# Redesigning a minibinder for a DNA-packaging protein

Our target was a DNA-packaging protein from the Terrabacteria group.

Target sequence: MKQATTTSKPYLNRKEIAKYFGVAESTISYWASLGMPVAVIDGRKLYGKQSITNWLKSHEMPSQRQNKKPVTMGVVKD

Starting binder: MSEEDAENEELIRVISRLLDNFSKNLGNVDDPETLKKILSMADGLEAIAANFMKKNPKFKPAYETLLRRARRLKREVEKKLAEAEDDDD

Folding the sequences together gives this model.
């Protein structure tokens, strides 16, 4: 069965999700090793478009937990 | 707004926030392992922006901006990595 749109499935296999985002399959595997969420359904690994988008968002680095370094006094060029 | 439009707007927002966050925090990151992770993330974000720019002409200017920002971030991280590795001997 062929699907004409990329939005027809919320969950995709590794090859499909790599194609959806336009990244190499090895990038998907590497991100999975960093903690990218992977659903396991019937023993198969599936990758959610939305859950991976949320995981990318969650990679925002928090402010440094220690305030030893000045944060704002760098030289800023326009 | 179509479902595709909403999908693109969310991706643009997420990529933009990540790139901004990584750029703001890069000055505080000296650990080579963390720098390599940021580099990998920036490389993936570049690829995503390039891919969706081609697929979605309506959003091309936004993705072009993100693509350029991702490339700039990658070069900045690579420079810091080179500097960090320069003094390990």

Every structure and binding outcome here was predicted by computation, and none was measured in an assay.

## Thr34 to Val and Met41 to Tyr

With Thr34 to Val and Met41 to Tyr, the binder appeared in the model to bind about as tightly, so the starting design remained our baseline. In the binder's second helix, Met41 had rested against target Trp31, Trp55 and His59. Tyrosine kept those partners, reached Leu34 and hydrogen-bonded to His59, but binder Phe22 lost its contacts, perhaps offsetting the gain. Position 34 contributed little either way.

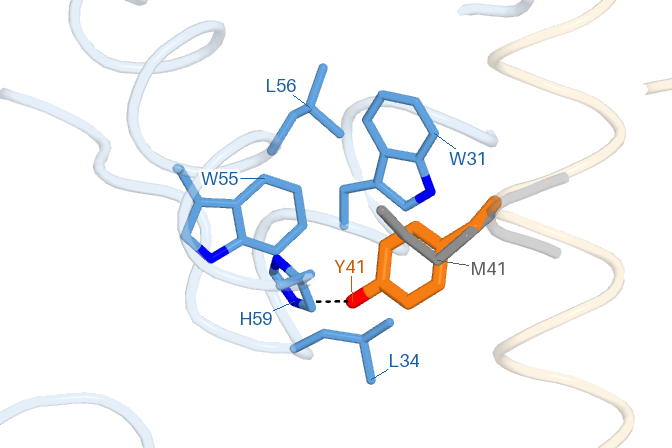
Met41 to Tyr near target Trp31, Trp55 and His59, with the old side chain gray, the new one orange and target residues blue. Dashes in these pictures mark polar contacts in a single prediction; the text counts only contacts that most of the models share.

## Met41 to Ile

When Met41 to Ile was introduced alone, predicted binding improved, giving us a new baseline. Isoleucine kept only target His59, while binder Lys37 also settled against that histidine. A branched, less flexible side chain may cost less to hold in place, though the contacts alone did not explain the gain.

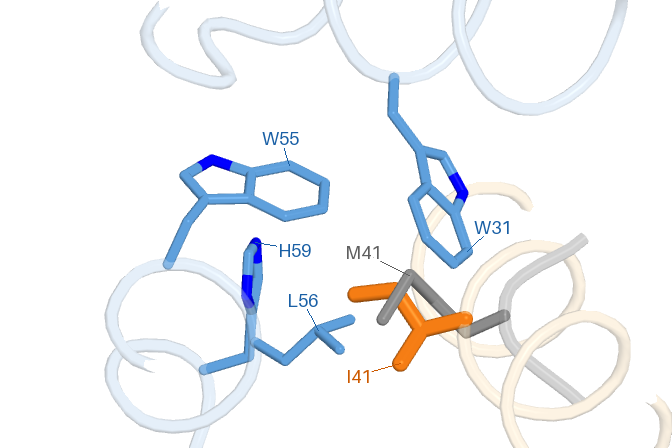
Met41 to Ile beside target Trp31, Trp55 and His59.

## Arg17 to Val and Asp87 to Glu

According to the prediction, the variant with Arg17 to Val and Asp87 to Glu bound worse than the baseline, and it was dropped. Arg17, in the binder's first helix, had formed a salt bridge with target Glu60, which the short, uncharged valine only grazed. Position 87 stayed clear of the target, making the lost bridge the likelier cause.

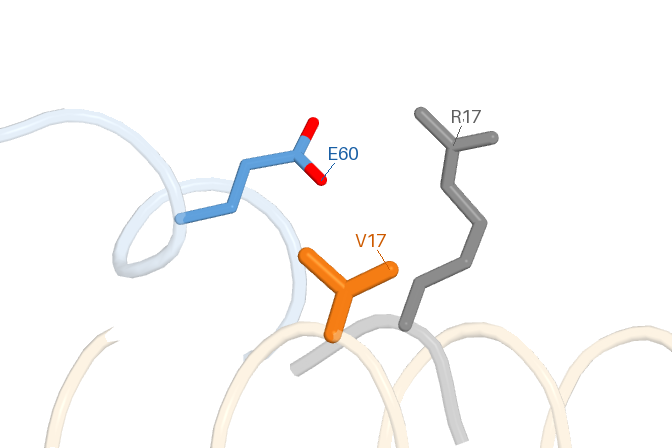
Arg17 to Val opposite target Glu60.

## Ser40 to Asn

The modelled interaction between the target and the Ser40 to Asn variant was essentially unaffected, so serine stayed. Both small polar side chains lay against target Tyr30 and hydrogen-bonded to Trp31.

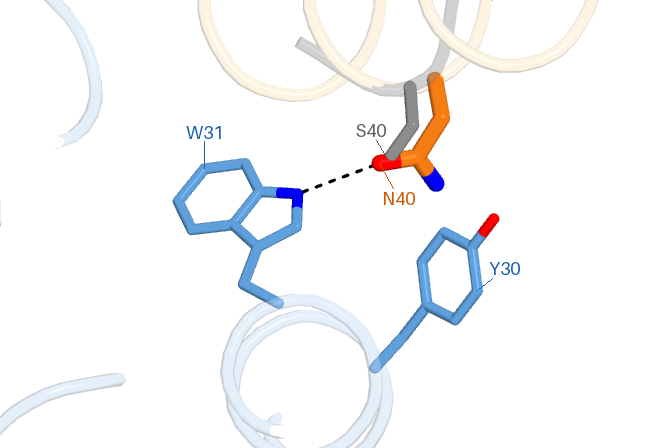
Ser40 to Asn beside target Tyr30 and Trp31.

## Ala47 to Phe and Asn51 to Glu

We evaluated Ala47 to Phe with Asn51 to Glu, a pair that badly hurt predicted binding and was discarded. Binder Ala47 had skimmed target Phe21, Gly22 and Val23, while Asn51 hydrogen-bonded to the backbone of target Tyr20 and Phe21. The variant could not be placed reliably. A bulky ring may have crowded the site, and glutamate lacks asparagine's hydrogen-bond donor, but the effects could not be separated.

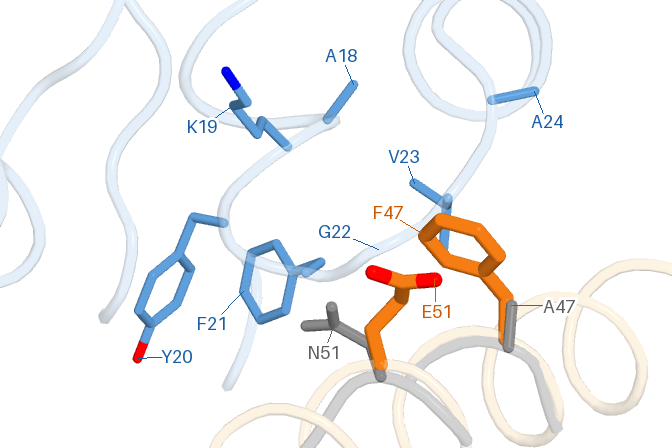
Ala47 to Phe and Asn51 to Glu, laid onto the earlier pose near target Tyr20 through Val23.

## Arg17 to His and Ala47 to Thr

With Arg17 to His and Ala47 to Thr, the binder was predicted to bind less tightly, and the baseline stood. Histidine hydrogen-bonded to target Glu60 without preserving the salt bridge, and threonine leaned on target Val23. Both replacements for Arg17 had now come with a setback, suggesting that its charge mattered, though neither was tested alone.

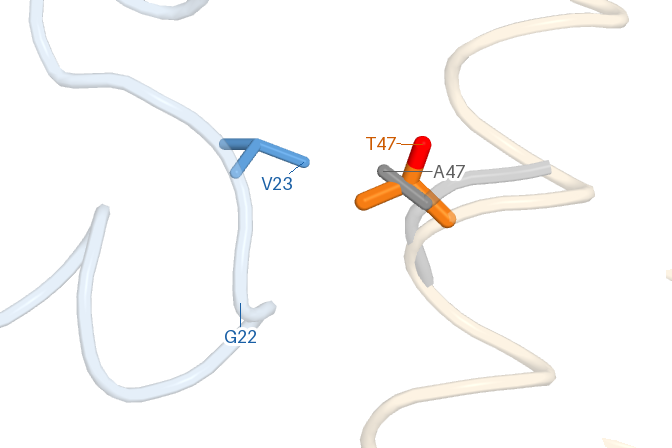
Ala47 to Thr beside target Gly22 and Val23.

## Asn28 to Arg and Gly44 to Ile

Once Asn28 to Arg and Gly44 to Ile were introduced, computed binding strengthened, and both joined the baseline. In the binder's loop, where Asn28 had no steady partner, arginine reached target Gln64 and hydrogen-bonded to the backbone of Pro62. In the second helix, Gly44 had hardly met the target, whereas isoleucine nestled against its Trp31 and Trp55. Covering those aromatic rings plausibly helped, but this round could not divide the credit.

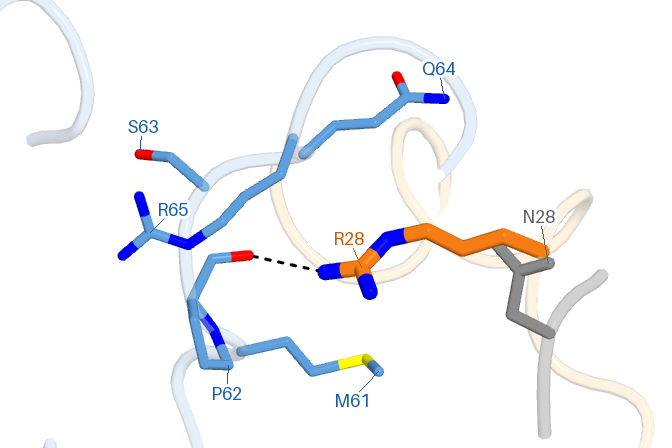
Asn28 to Arg near target Pro62 and Gln64.

## Glu7 to Tyr

By the prediction, the Glu7 to Tyr variant bound much like the baseline, so we kept glutamate. This first-helix residue had made a salt bridge with target Lys49. Tyrosine instead lay against target Tyr20 and Lys49, hydrogen-bonding to Thr53 and the Lys49 backbone. It looked like an even trade.

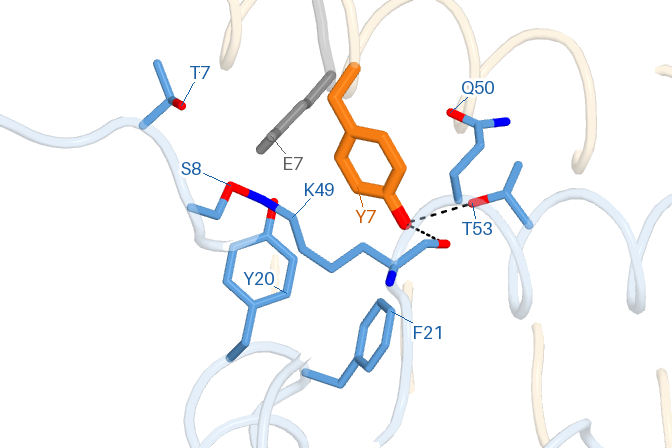
Glu7 to Tyr among target Tyr20, Lys49 and Thr53.

## Asn56 to Phe and Glu64 to Arg

The predicted interaction benefited from Asn56 to Phe with Glu64 to Arg, and both were carried forward. Yet neither binder position, one in a loop and one in the third helix, touched the target steadily before or after. Binder Asn51 and Lys55 even lost hydrogen bonds to the target's backbone. The contacts left this gain unexplained.

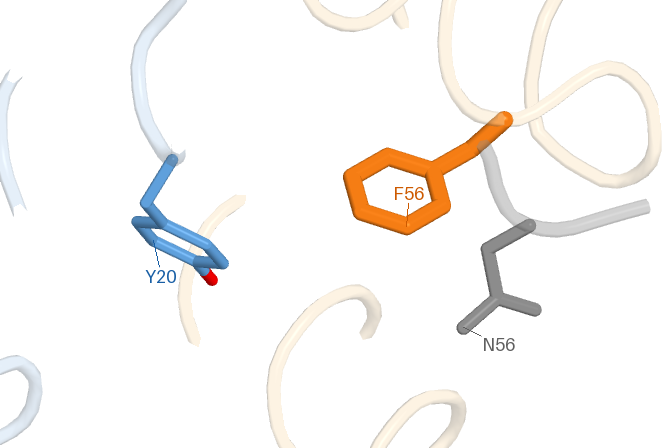
Asn56 to Phe, shown with target Tyr20.

## Asp30 to Glu and Asp31 to Ser

Next we evaluated Asp30 to Glu with Asp31 to Ser, which neither helped nor hurt predicted binding appreciably and were not kept. Neither loop position held the target in either version. Binder Phe22, Lys37 and Ile38 lost touch with target Met73, hinting that this contact was dispensable.

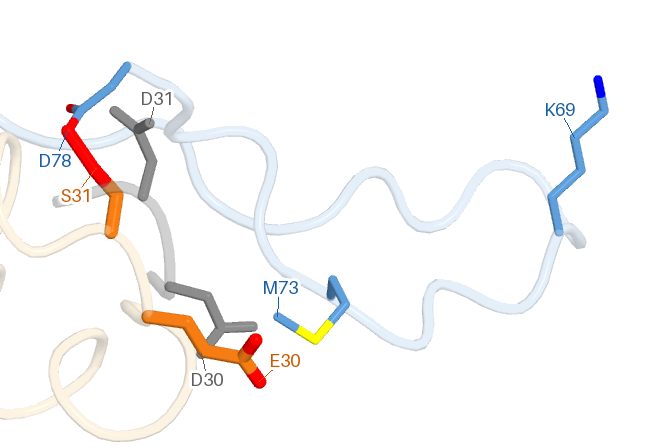
Asp30 to Glu and Asp31 to Ser, shown with target Lys69, Met73 and Asp78.

## Ser40 to Ala

With Ser40 to Ala, the binder appeared just about as tight in the model, and the baseline was unchanged. By now serine rested on target Leu34, and alanine did likewise, so the hydroxyl seemed unnecessary. Binder Arg28 lost its hydrogen bond to target Pro62 at no evident cost.

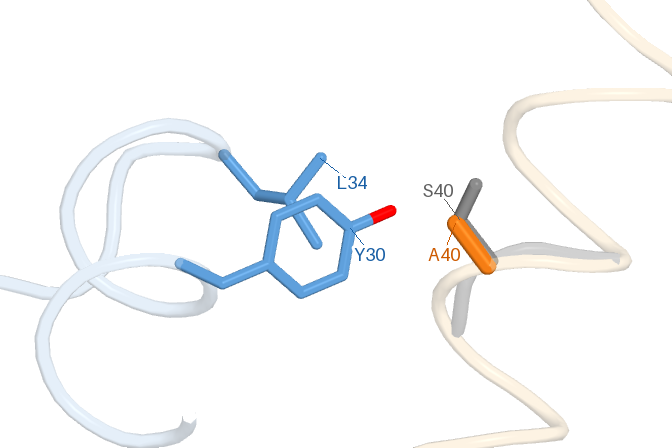
Ser40 to Ala near target Tyr30 and Leu34.

## Leu11 to Phe and Asn51 to His

When Leu11 to Phe and Asn51 to His went in, predicted binding weakened, so both were set aside. Binder Leu11 had brushed target Thr53 and Leu56, and Asn51 had sat against Gly22. Both new rings pressed on target Phe21, histidine also kept Gly22, and the Met73 contacts disappeared. The extra bulk may have fitted poorly, though neither swap could be singled out.

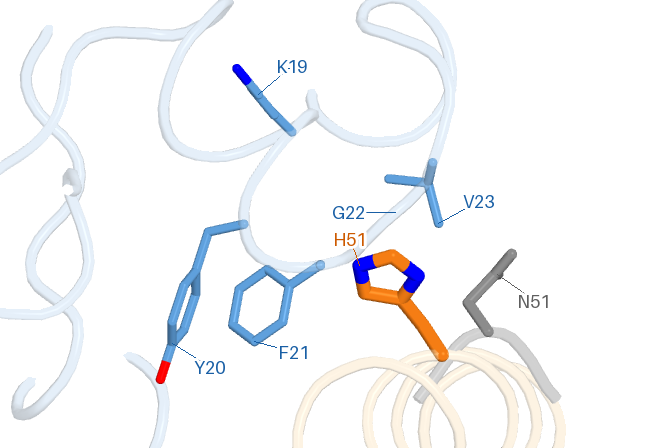
Asn51 to His beside target Phe21 and Gly22.

## Asn21 to Glu and Phe52 to Tyr

According to the prediction, the variant with Asn21 to Glu and Phe52 to Tyr bound far worse, and we dropped it. No dependable pose emerged. Binder Asn21 had lain against target Glu60 and Met61, hydrogen-bonding to the latter's backbone, while Phe52 met target Tyr20 and Phe21. Glutamate might have been repelled by Glu60, or tyrosine's hydroxyl might have suited the aromatic patch poorly.

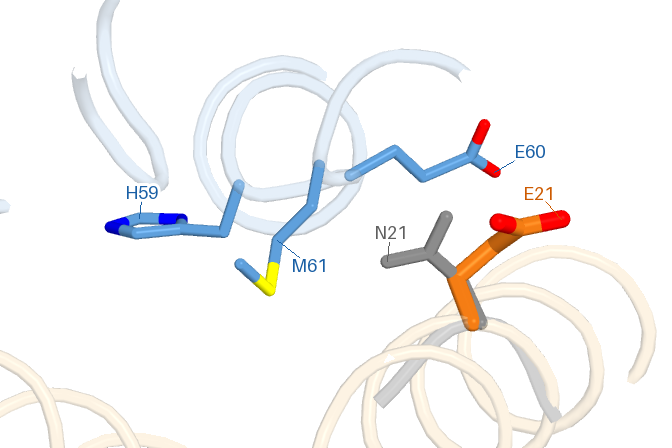
Asn21 to Glu, laid onto the earlier pose beside target His59, Glu60 and Met61.

## Phe22 to Val and Arg28 to Gln

The computed interaction suffered greatly with Phe22 to Val and Arg28 to Gln, and neither was retained. From the binder's first helix, Phe22 had spanned target His59, Met61 and Met73, none of which the smaller valine held. Glutamine gave up arginine's contacts with target Pro62 and Gln64. Binder Asn21 and Val29 also came away from Met61, suggesting that the whole patch had loosened.

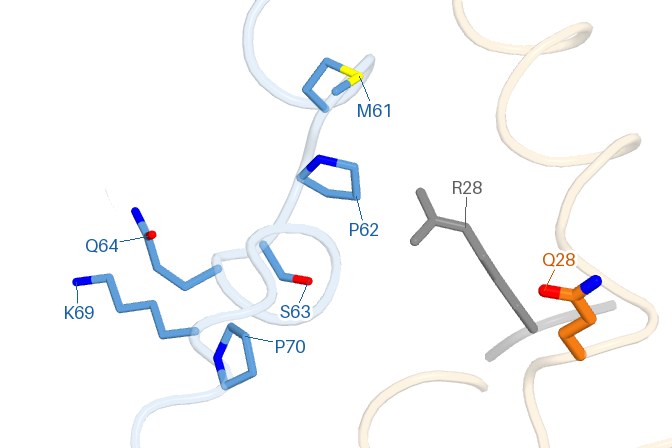
Arg28 to Gln near target Met61, Pro62 and Gln64.

## Glu10 to Tyr and Arg28 to Gln

We then evaluated Glu10 to Tyr with Arg28 to Gln, which left predicted binding about level, so the baseline stayed. Tyrosine kept glutamate's contact with target Thr53 and hydrogen-bonded to Asn54 instead of Gln50. Glutamine lost the bond to Pro62 and only skimmed Gln64. Unless tyrosine compensated, this pointed to losing Phe22 as the main problem in the previous round.

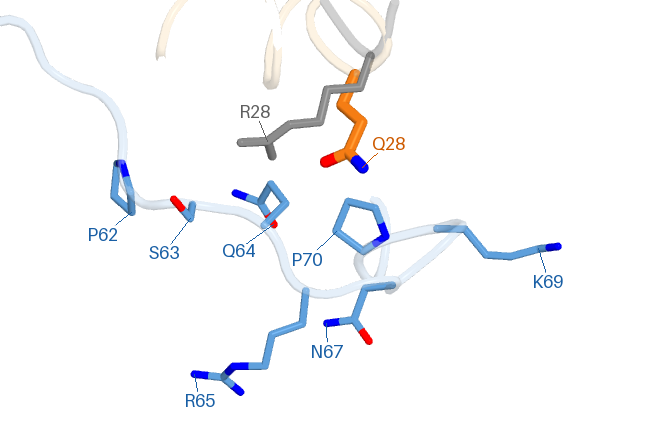
Arg28 to Gln near target Gln64, Arg65 and Asn67.

## Phe22 to Leu and Ile41 to Glu

With Phe22 to Leu and Ile41 to Glu, the binder was expected to bind far less tightly, and the pair was rejected. Leucine held none of phenylalanine's partners. Position 41 left target Trp55 and His59 for Met61, the binder shifted, and Arg17 lost its salt bridge to target Glu60. Removing the ring and putting a charge against a largely nonpolar surface could both have contributed.

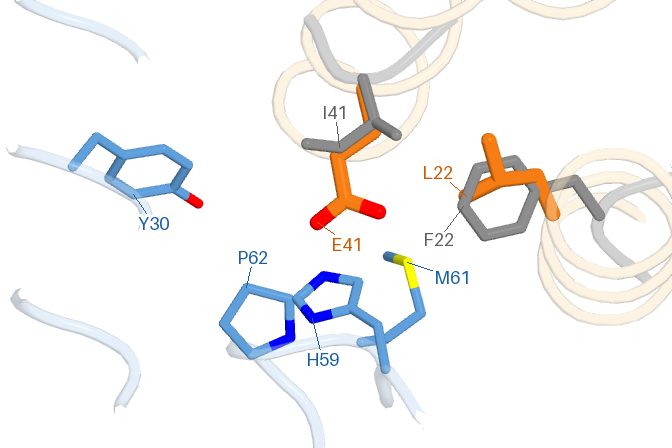
Ile41 to Glu and Phe22 to Leu near target His59 and Met61, with the old binder laid onto the new pose.

## Asn21 to Ser and Phe52 to Met

When Asn21 to Ser and Phe52 to Met were introduced, modelled binding weakened, and the baseline held. Serine preserved the hydrogen bond to target Met61's backbone but no longer packed against that residue, and neither did binder Val29. Methionine still touched target Tyr20 and Phe21, perhaps less snugly than a flat ring. Either swap could have been responsible.

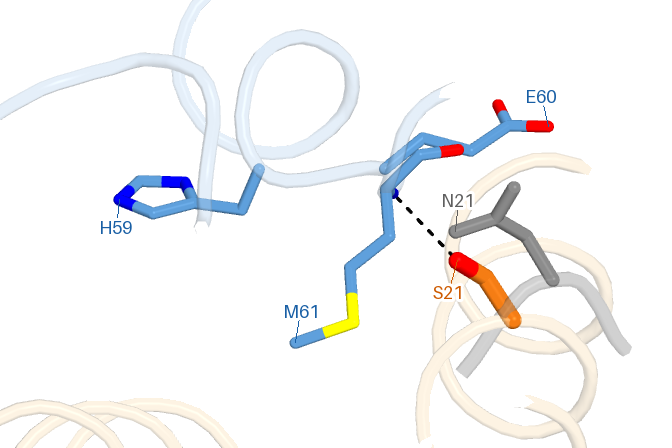
Asn21 to Ser beside target Glu60 and Met61.

## The resulting design

The best design carried Asn28 to Arg, Met41 to Ile, Gly44 to Ile, Asn56 to Phe and Glu64 to Arg. It was predicted to bind far better than the start, with a confidently modelled interface.

Final binder: MSEEDAENEELIRVISRLLDNFSKNLGRVDDPETLKKILSIADILEAIAANFMKKFPKFKPAYRTLLRRARRLKREVEKKLAEAEDDDD

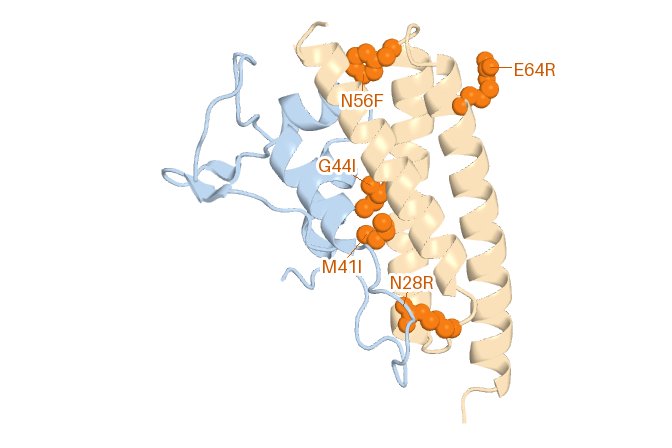
The final complex, with the target pale blue, the binder pale orange and the changed side chains as orange spheres.

## What this target wants from a binder

The predictions favored a hydrophobic center, with binder Ile41 and Ile44 covering target Trp31, Trp55 and His59. On one side, they favored binder Phe22 against target His59 and Met61, neutral Asn21 at the Met61 backbone, and positively charged Arg17 opposite Glu60. On the other, they favored binder Phe52 against target Tyr20 and Phe21, with compact Ala47 and Asn51 nearby. Much of this evidence came from paired swaps, so individual preferences remained inferences.

Binder positions 7, 10, 28, 30, 31 and 40 tolerated the alternatives tried, while Phe56 and Arg64 helped as a pair for no visible reason. The predictions argued against shrinking position 22, removing the charge at 17, adding bulk at 47 or 51, and placing glutamate at 21, 41 or 51. Added contacts alone were a poor guide to predicted binding.